Mutating a minibinder against a Streptomyces polyketide cyclase

The target was a polyketide cyclase from Streptomyces, possibly a single domain of it.

Target sequence: MVSLQKPFDREDAMWNYEHSITTSAAAEAIWAYYEDPARWPEWDPEIKELTLDRPFGAGASGFLHLHDLPPAPLAVTEVQPPTDFRTETGMPDGTVIGFTHRLRAETGGRVRITHGVQIAGPSAGAELGALLTAGVPDAMRRLADVAEADAG

Starting binder: RRKPAPGMTPEEDERDRQEQLRLARSLLPKLLIAFVRFSAEVYRQLKNGEPDDPPAYIREAAVKTYQYGYFILLAERRIRRLIAAA

Predicted complex (target, then binder):
């Protein structure tokens, strides 16, 4: 069961992760990658394909295909163009896994990229968290790299 | 062999690799127990000759079996990659 109606309560079994980098790429250049599922493999080397039942936006859902793995369900739950979006998946024990993506302007024309993972429920903890975040820093660096290269 | 993460010494990188390996190895048996539980329920129902229209709990068990199988494969892949990175 995936409970989209249950608010995240930080006093229940909860695990959170964030990683941040800065880039000279414009927020709009980064957002162009986020909003286009066909381009997700360009910045996240683990992703073979992302399919959605409708255009990228809150309420879209579909399947994330990682290399060498069967497809896993994924829902887009929140989108605030051109700065924030969240996707979500779950485990059969009712654990909810959220993936957050945030862009914020910094001084000097730079942008701060923050990707986060939030796990709430019976499987929340460092074990599942480490598994789900293993590739996050590398994917973020590649995202910045491809967005920077587009500007050059 | 992968390069250490930026700002990490080789010793720090190895400690991190070992901790990541410990976490994945700890998770994997828990996923396997859940997988076997749900797959055994599907198997039991099939052996018993379910009615022409299988009940919803069989379909749910099959879905849960797939979903736990996904996380098992993800954890196993993580372990293989961590061993290869040594």
């Amino acid at each position: 069961m995936v409970s989209l109606q249950k608010p995240f309560d930080r006093e229940d079994a909860m695990w959170n992760y964030e990683h941040s980098i800065t880039t000279s790429a414009a927020a709009e250049a980064i957002w162009a990658y986020y909003e286009d599922p066909a381009r997700w493999p360009e910045w996240d080397p683990e992703i073979k394909e992302l399919t959605l039942d409708r255009p990228f936006g809150a309420g879209a859902s579909g399947f994330l295909h990682l290399h060498d793995l069967p497809p896993a369900p994924l829902a887009v739950t929140e989108v605030q163009p051109p700065t924030d979006f969240r996707t979500e998946t779950g485990m059969p024990d009712g654990t909810v896994i959220g993936f957050t993506h945030r862009l914020r302007a910094e001084t000097g024309g730079r942008v701060r990229i923050t990707h986060g993972v939030q796990i709430a429920g019976p499987s929340a903890g460092a074990e599942l968290g480490a598994l789900l975040t293993a590739g996050v820093p590398d994917a973020m660096r590649r995202l910045a790299d491809v967005a920077e290269a587009d500007a050059g | 062999r992968r390069k250490p993460a930026p700002g990490m010494t080789p010793e720090e990188d190895e400690r991190d690799r070992q901790e990541q390996l410990r976490l994945a190895r700890s998770l994997l048996p828990k996923l396997l127990i859940a997988f076997v539980r749900f797959s055994a329920e599907v198997y039991r129902q099939l052996k018993n000759g379910e009615p022409d229209d299988p009940p919803a709990y069989i379909r749910e068990a099959a879905v849960k079996t797939y979903q736990y199988g996904y996380f098992i494969l993800l954890a196993e892949r993580r372990i293989r990659r961590l061993i290869a990175a040594a």

Every structure and outcome here came from prediction, and no affinity was measured.

1. For the Ala56→Glu variant, predicted affinity rose relative to the starting design. Position 56, in the binder's second helix, made no steady contact with the target as either alanine or glutamate. The interface therefore offered no explanation, although an effect on the binder's own helix was possible. This variant became the incumbent.

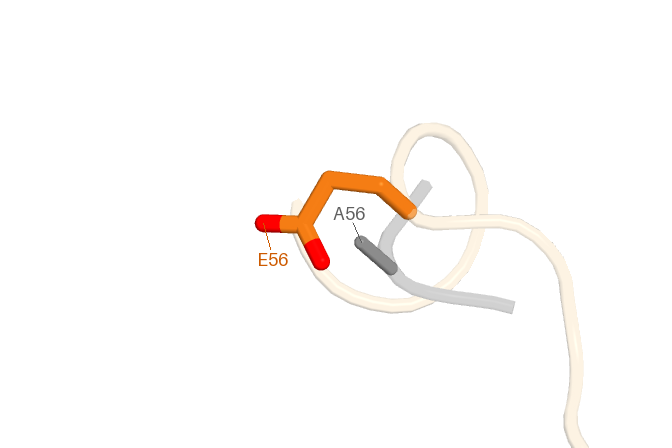
Ala56→Glu, with no target residue near enough to draw; close-ups show the old side chain in gray, the new one in orange and target residues in blue. Throughout, dashed lines are the polar contacts of just the one model drawn; some don't hold up in repeat predictions, and the text doesn't count them.

2. Under Ala75→Ile, computed affinity held steady. The alanine, in the second helix, rested against the target's Leu131, and the larger isoleucine did the same without finding another partner. The extra hydrophobic bulk apparently fitted but added little, and the incumbent kept its alanine.

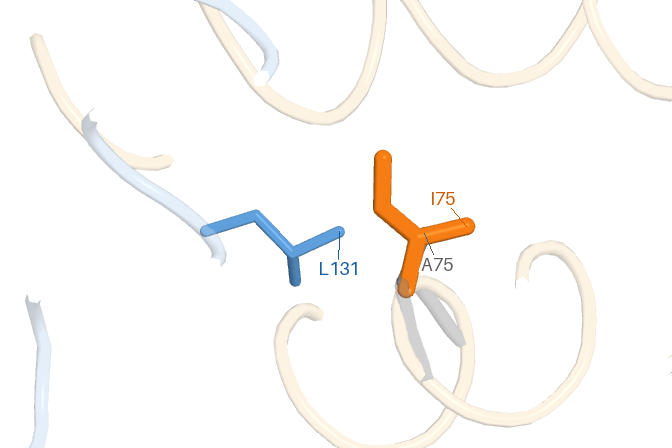
Ala75→Ile beside the target's Leu131.

3. Leu74→Arg likely made the binder looser than the incumbent. This second-helix leucine lay against the target's Leu131, and arginine kept that contact while also reaching the target's Leu69. It formed no salt bridge, however, and placing a charge among leucines probably cost more than the added packing returned. Leu74 stayed.

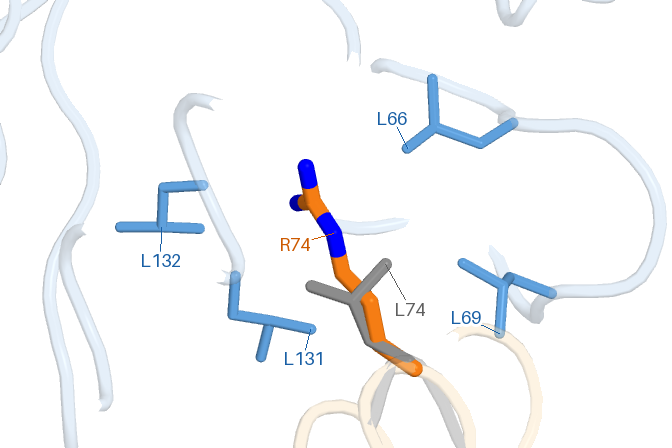
Leu74→Arg with the target's Leu66, Leu69, Leu131 and Leu132.

4. For the Arg77→Val variant, predicted affinity fell sharply. From the second helix, Arg77 had formed a salt bridge with the target's Glu46, hydrogen-bonded to the backbone of its His67 and leaned on its Leu69. Valine, short and uncharged, only grazed the target's Asp68. The binder's Arg78 picked up Glu46 and the backbone of target Leu131, and its Leu73 reached target Leu69, while its Phe71 lost target Ile97. These rearrangements evidently could not replace the arginine, which was retained.

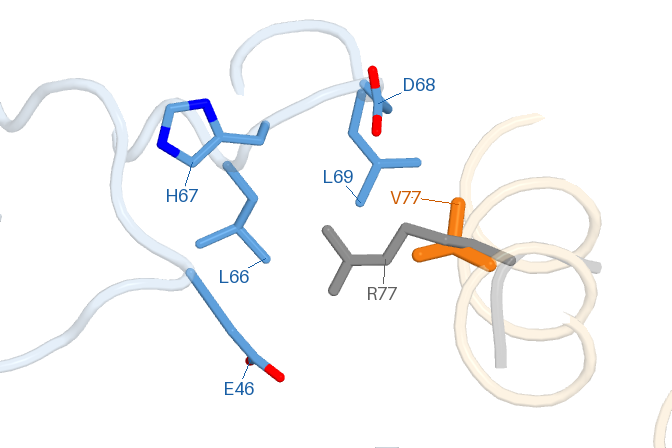
Arg77→Val with the target's Glu46, His67, Asp68 and Leu69.

5. Under Tyr70→Phe, modelled affinity stayed level. The tyrosine, in the second helix, lay across the target's Leu69, Pro70 and Ala72. Phenylalanine preserved all of these contacts and added the target's Leu66, which suggested that the ring did the packing and the hydroxyl was dispensable. The incumbent was unchanged.

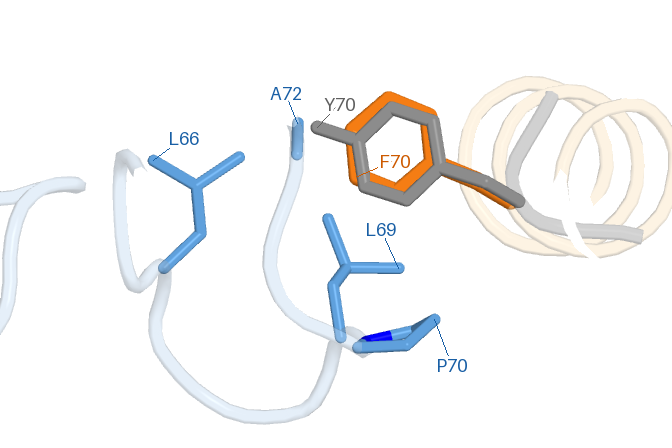
Tyr70→Phe with the target's Leu66, Leu69, Pro70 and Ala72.

6. Arg77→Leu was predicted to give a much looser binder than the incumbent. Leucine preserved the packing against the target's Leu69 but could make neither the Glu46 salt bridge nor the hydrogen bond to the His67 backbone. The binder's Arg78 again engaged Glu46 and the backbone of target Leu131. Since keeping the hydrophobic contact did not rescue the variant, the value of Arg77 seemed to lie in its charged tip. The mutation was dropped.

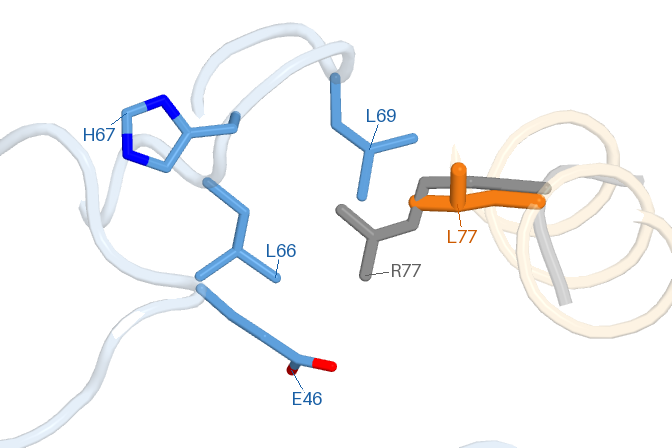
Arg77→Leu with the target's Glu46, His67 and Leu69.

7. For the Leu27→Phe variant, computed affinity rose above the incumbent's. Position 27, in the binder's first helix, faced a target helix and touched its Glu127, Leu128 and Leu131 both before and after the change. With the partners unchanged, the broader ring presumably covered this largely hydrophobic surface more fully. The variant became the incumbent, carrying Phe27 along with Glu56.

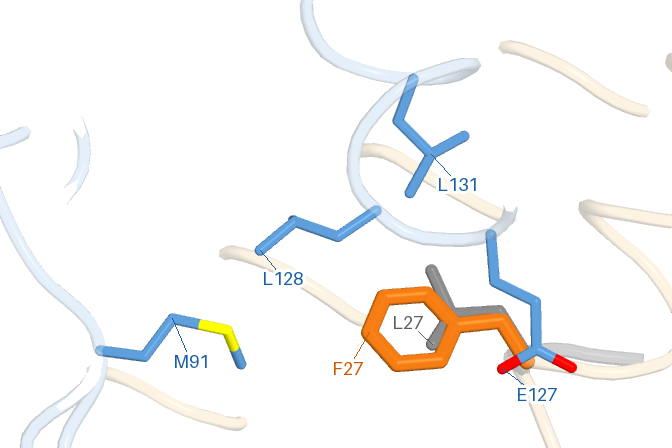
Leu27→Phe with the target's Met91, Glu127, Leu128 and Leu131.

8. Under Arg77→His, predicted affinity went down. Histidine is polar, but shorter than arginine and mostly neutral, and it held no steady contact where arginine had engaged the target's Glu46, His67 and Leu69. The binder's Arg78 once more took up Glu46 and the backbone of target Leu131, while its Arg81 lost a salt bridge to Glu46. Polarity without reach and positive charge appeared insufficient, and Arg77 remained.

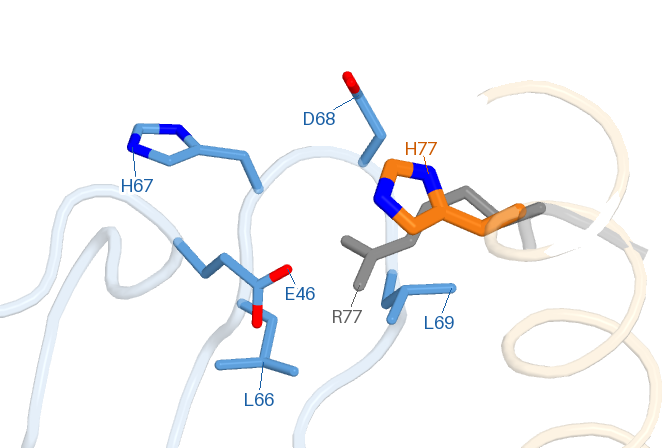
Arg77→His with the target's Glu46, His67, Asp68 and Leu69.

9. Arg37→Glu likely loosened binding a great deal. Neither residue at this first-helix position touched the target in any sustained way, so the contacts did not account for the loss. Reversing the charge might have disturbed the binder's own fold or its longer-range electrostatics. The incumbent kept Arg37.

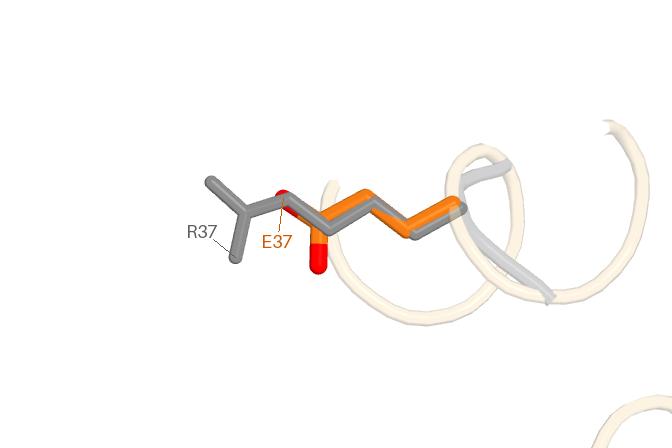
Arg37→Glu, with no target residue close enough to be drawn.

10. For the Tyr70→Met variant, modelled affinity fell below the incumbent's. Methionine kept the target's Pro70 and Ala72 and reached its Pro73, but let go of its Leu69. Given that phenylalanine had been tolerated, a flat aromatic ring seemed to suit this stretch of the target better than a flexible chain. Tyr70 stayed.

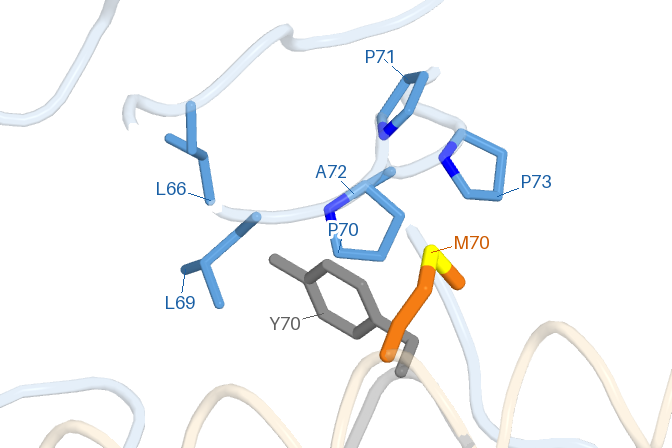
Tyr70→Met with the target's Leu69, Pro70, Ala72 and Pro73.

11. Under Phe27→Tyr, computed affinity dropped. The ring still lay against the target's Glu127, Leu128 and Leu131, so no lost contact explained the result. The added hydroxyl gained no hydrogen bond to the target and may have been costly to bury where nonpolar leucine and phenylalanine had sat. Phe27 was retained.

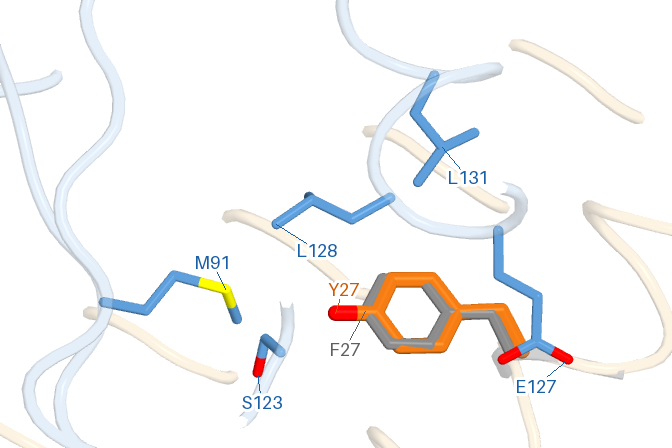
Phe27→Tyr with the target's Met91, Ser123, Glu127, Leu128 and Leu131.

12. Gln67→Leu likely left the binder neither tighter nor looser than the incumbent. The glutamine, in the second helix, packed against the target's Pro92. Leucine kept that contact and added the target's Pro73, while the binder's Phe27 reached target Met91. Leucine is a reasonable partner for proline rings, but the additional contacts brought no clear benefit, and the mutation was not carried forward.

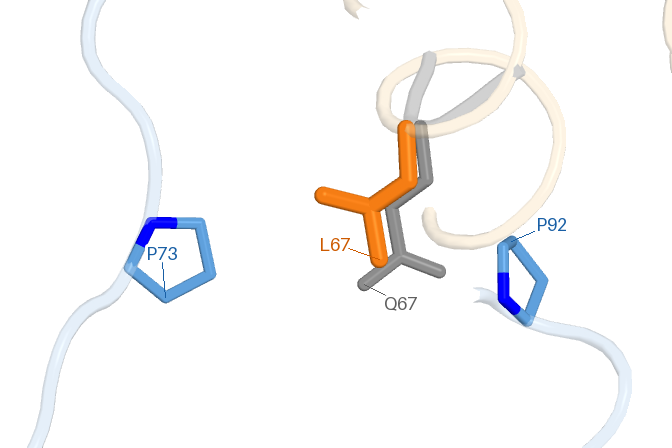
Gln67→Leu with the target's Pro73 and Pro92.

13. For the Leu31→Ser variant, predicted affinity fell steeply. Leu31, in the first helix, had only brushed the target's Met91, and serine made no steady contact. Elsewhere, the binder's Tyr68 gained a hydrogen bond to the backbone of target Asp93, and its Arg77 touched target Asp68. So faint a lost contact hardly explained so large a drop; the leucine may have helped hold the binder's helices in position. It stayed.

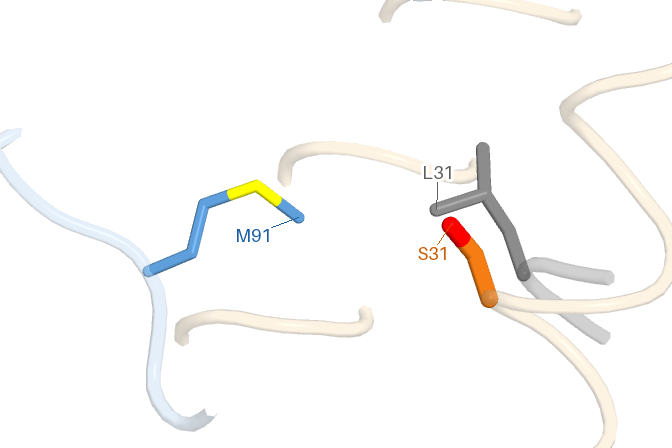
Leu31→Ser beside the target's Met91.

14. Under Ala24→Pro, modelled affinity went down markedly. Both residues made only glancing contact with the target's Leu131, which pointed to the backbone as the likelier cause. Proline lacks the amide hydrogen that a helix needs, and it could have distorted the first helix where the binder's Leu23, Ser26 and Phe27 met the target. Ala24 was kept.

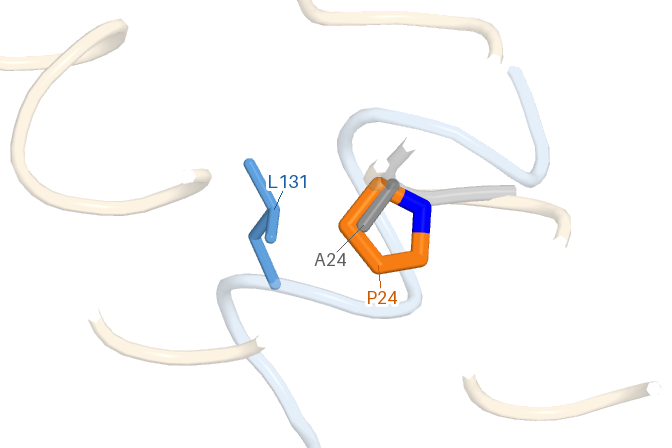
Ala24→Pro beside the target's Leu131.

15. Tyr68→Glu was predicted to make the binder far looser than the incumbent. The tyrosine, in the second helix, had covered the target's Met91 and Pro92. With glutamate, no reliable bound arrangement emerged, so its contacts could not be read. Replacing an aromatic ring with a negative charge, against nonpolar residues and near the target's Asp93, was plausibly unfavorable. The incumbent stood.

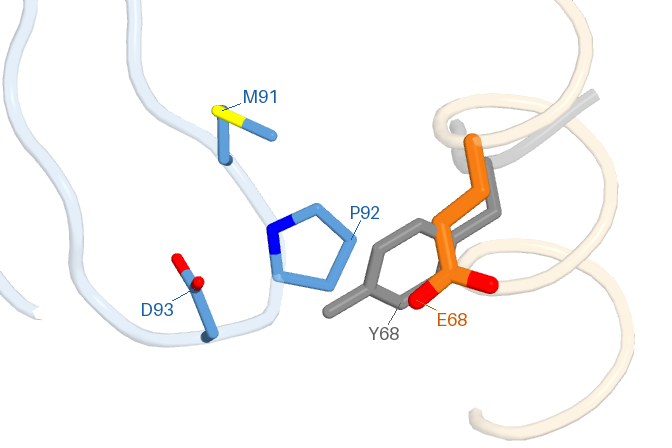
Tyr68→Glu with the target's Met91, Pro92 and Asp93.

16. For the Leu74→Trp variant, computed affinity was about the same as the incumbent's. Leucine had touched the target's Leu131, and tryptophan also spread over its Leu69, Leu128 and Leu132. The binder's Ala24 settled against target Leu131, and its Phe27 reached target Met91 and Ser123. Against this, binder Leu23 lost target Ala130, and the hydrogen bonds from binder Ser26 to target Glu127 and from binder Tyr66 to the target's Pro71 backbone disappeared. The patch seemed to accept a large nonpolar ring, but with losses that offset the gains. Leu74 remained.

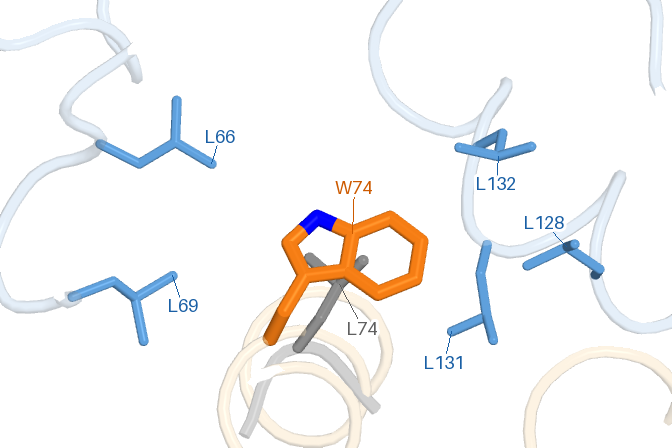
Leu74→Trp with the target's Leu66, Leu69, Leu128, Leu131 and Leu132.

17. Under Leu31→Tyr, predicted affinity dropped sharply. Tyrosine packed against the target's Met91, which leucine had merely skimmed, and hydrogen-bonded to its Ser123, but the binder's Ser26 lost its hydrogen bond to target Glu127. The new contacts gave little hint of the outcome. With serine also faring badly, the position appeared to need a nonpolar side chain of about leucine's size, and Leu31 was retained.

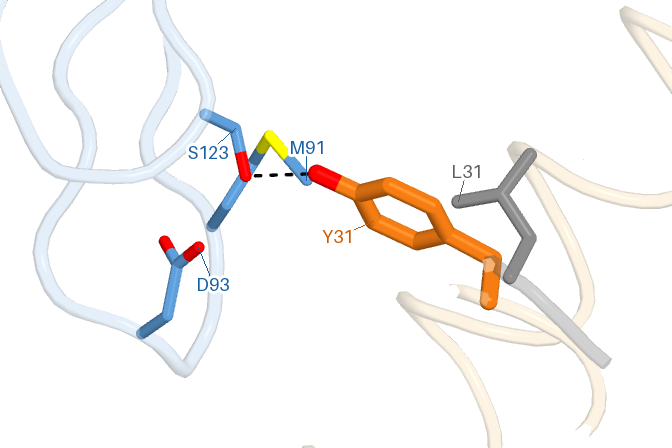
Leu31→Tyr with the target's Met91, Asp93 and Ser123.

18. Pro55→Glu likely made the binder tighter than the incumbent. Like its neighbor Glu56, this second-helix position had no steady target contact before or after mutation. Farther along the helix, Gln67 gained a hydrogen bond to the backbone of target Gly90, Arg77 came against target Asp68, and Ala75 lost target Leu131. The benefit was presumably indirect, perhaps a small change in how the helix sat. The variant became the incumbent.

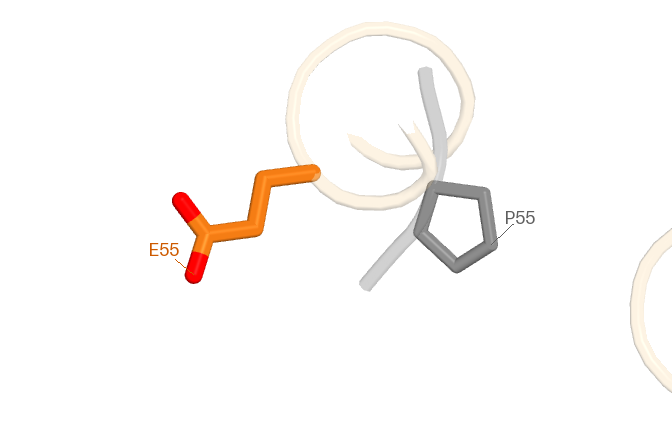
Pro55→Glu, with no target residue near enough to appear.

19. For the Gln67→Thr variant, modelled affinity stayed level with the incumbent's. The shorter threonine kept the contact with the target's Pro92 but gave up the new hydrogen bond to the backbone of its Gly90. That bond therefore seemed to contribute little, and it probably did not explain the previous gain by itself. Gln67 stayed.

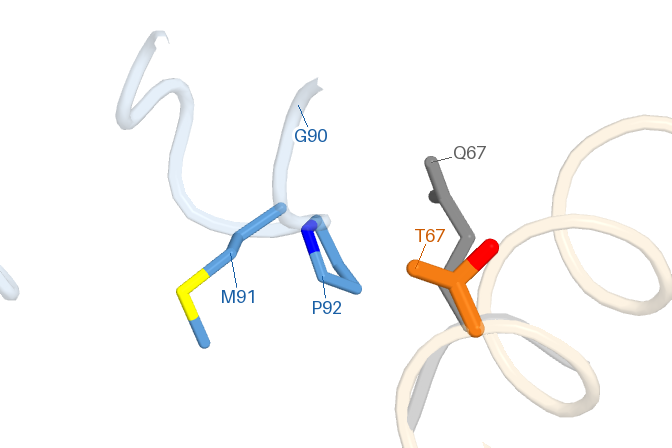
Gln67→Thr with the target's Gly90, Met91 and Pro92.

The best design overall combined Leu27→Phe, Pro55→Glu and Ala56→Glu. Its interface was modelled with confidence, and it was predicted to bind far better than the starting design.

Final binder: RRKPAPGMTPEEDERDRQEQLRLARSFLPKLLIAFVRFSAEVYRQLKNGEPDDPEEYIREAAVKTYQYGYFILLAERRIRRLIAAA

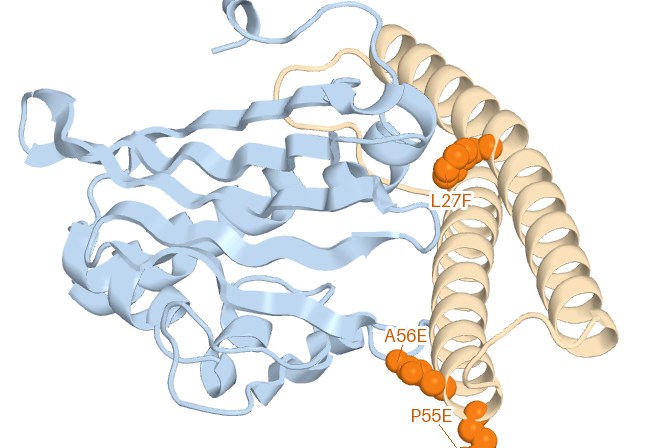
The final complex, with the target in pale blue, the binder in pale orange and the side chains that differ from the start as orange spheres.

Against this target, the predictions favored a hydrophobic center with positive charge at its edge. On the binder's first helix, phenylalanine at 27 suited the target's Leu128 and Leu131 better than leucine or tyrosine did. On the second, the preference was for an aromatic ring at 70 over target Leu69, Pro70 and Ala72, tyrosine over glutamate at 68 against target Pro92, and a nonpolar residue at 74 against target Leu131. At 77, arginine outperformed every replacement, bridging to target Glu46 and bonding to the His67 backbone.

Other binder residues contributed contacts but were never mutated. Phe71 lay on target Met91, Ile97 and Leu128, Tyr66 bonded to the backbone of target Pro71, Ser26 and Lys30 engaged target Glu127, and Arg81 paired with target Glu46 and Asp68. Binder positions 67 and 75 tolerated the substitutions tried, and glutamates at 55 and 56 were favored without touching the target.

The predictions argued against arginine at binder position 74, glutamate at 68 or 37, methionine at 70, proline at 24, and serine or tyrosine in place of Leu31. Additional contacts alone were a poor guide: the modelled binding favored side chains that matched the local chemistry and left the existing interactions in place.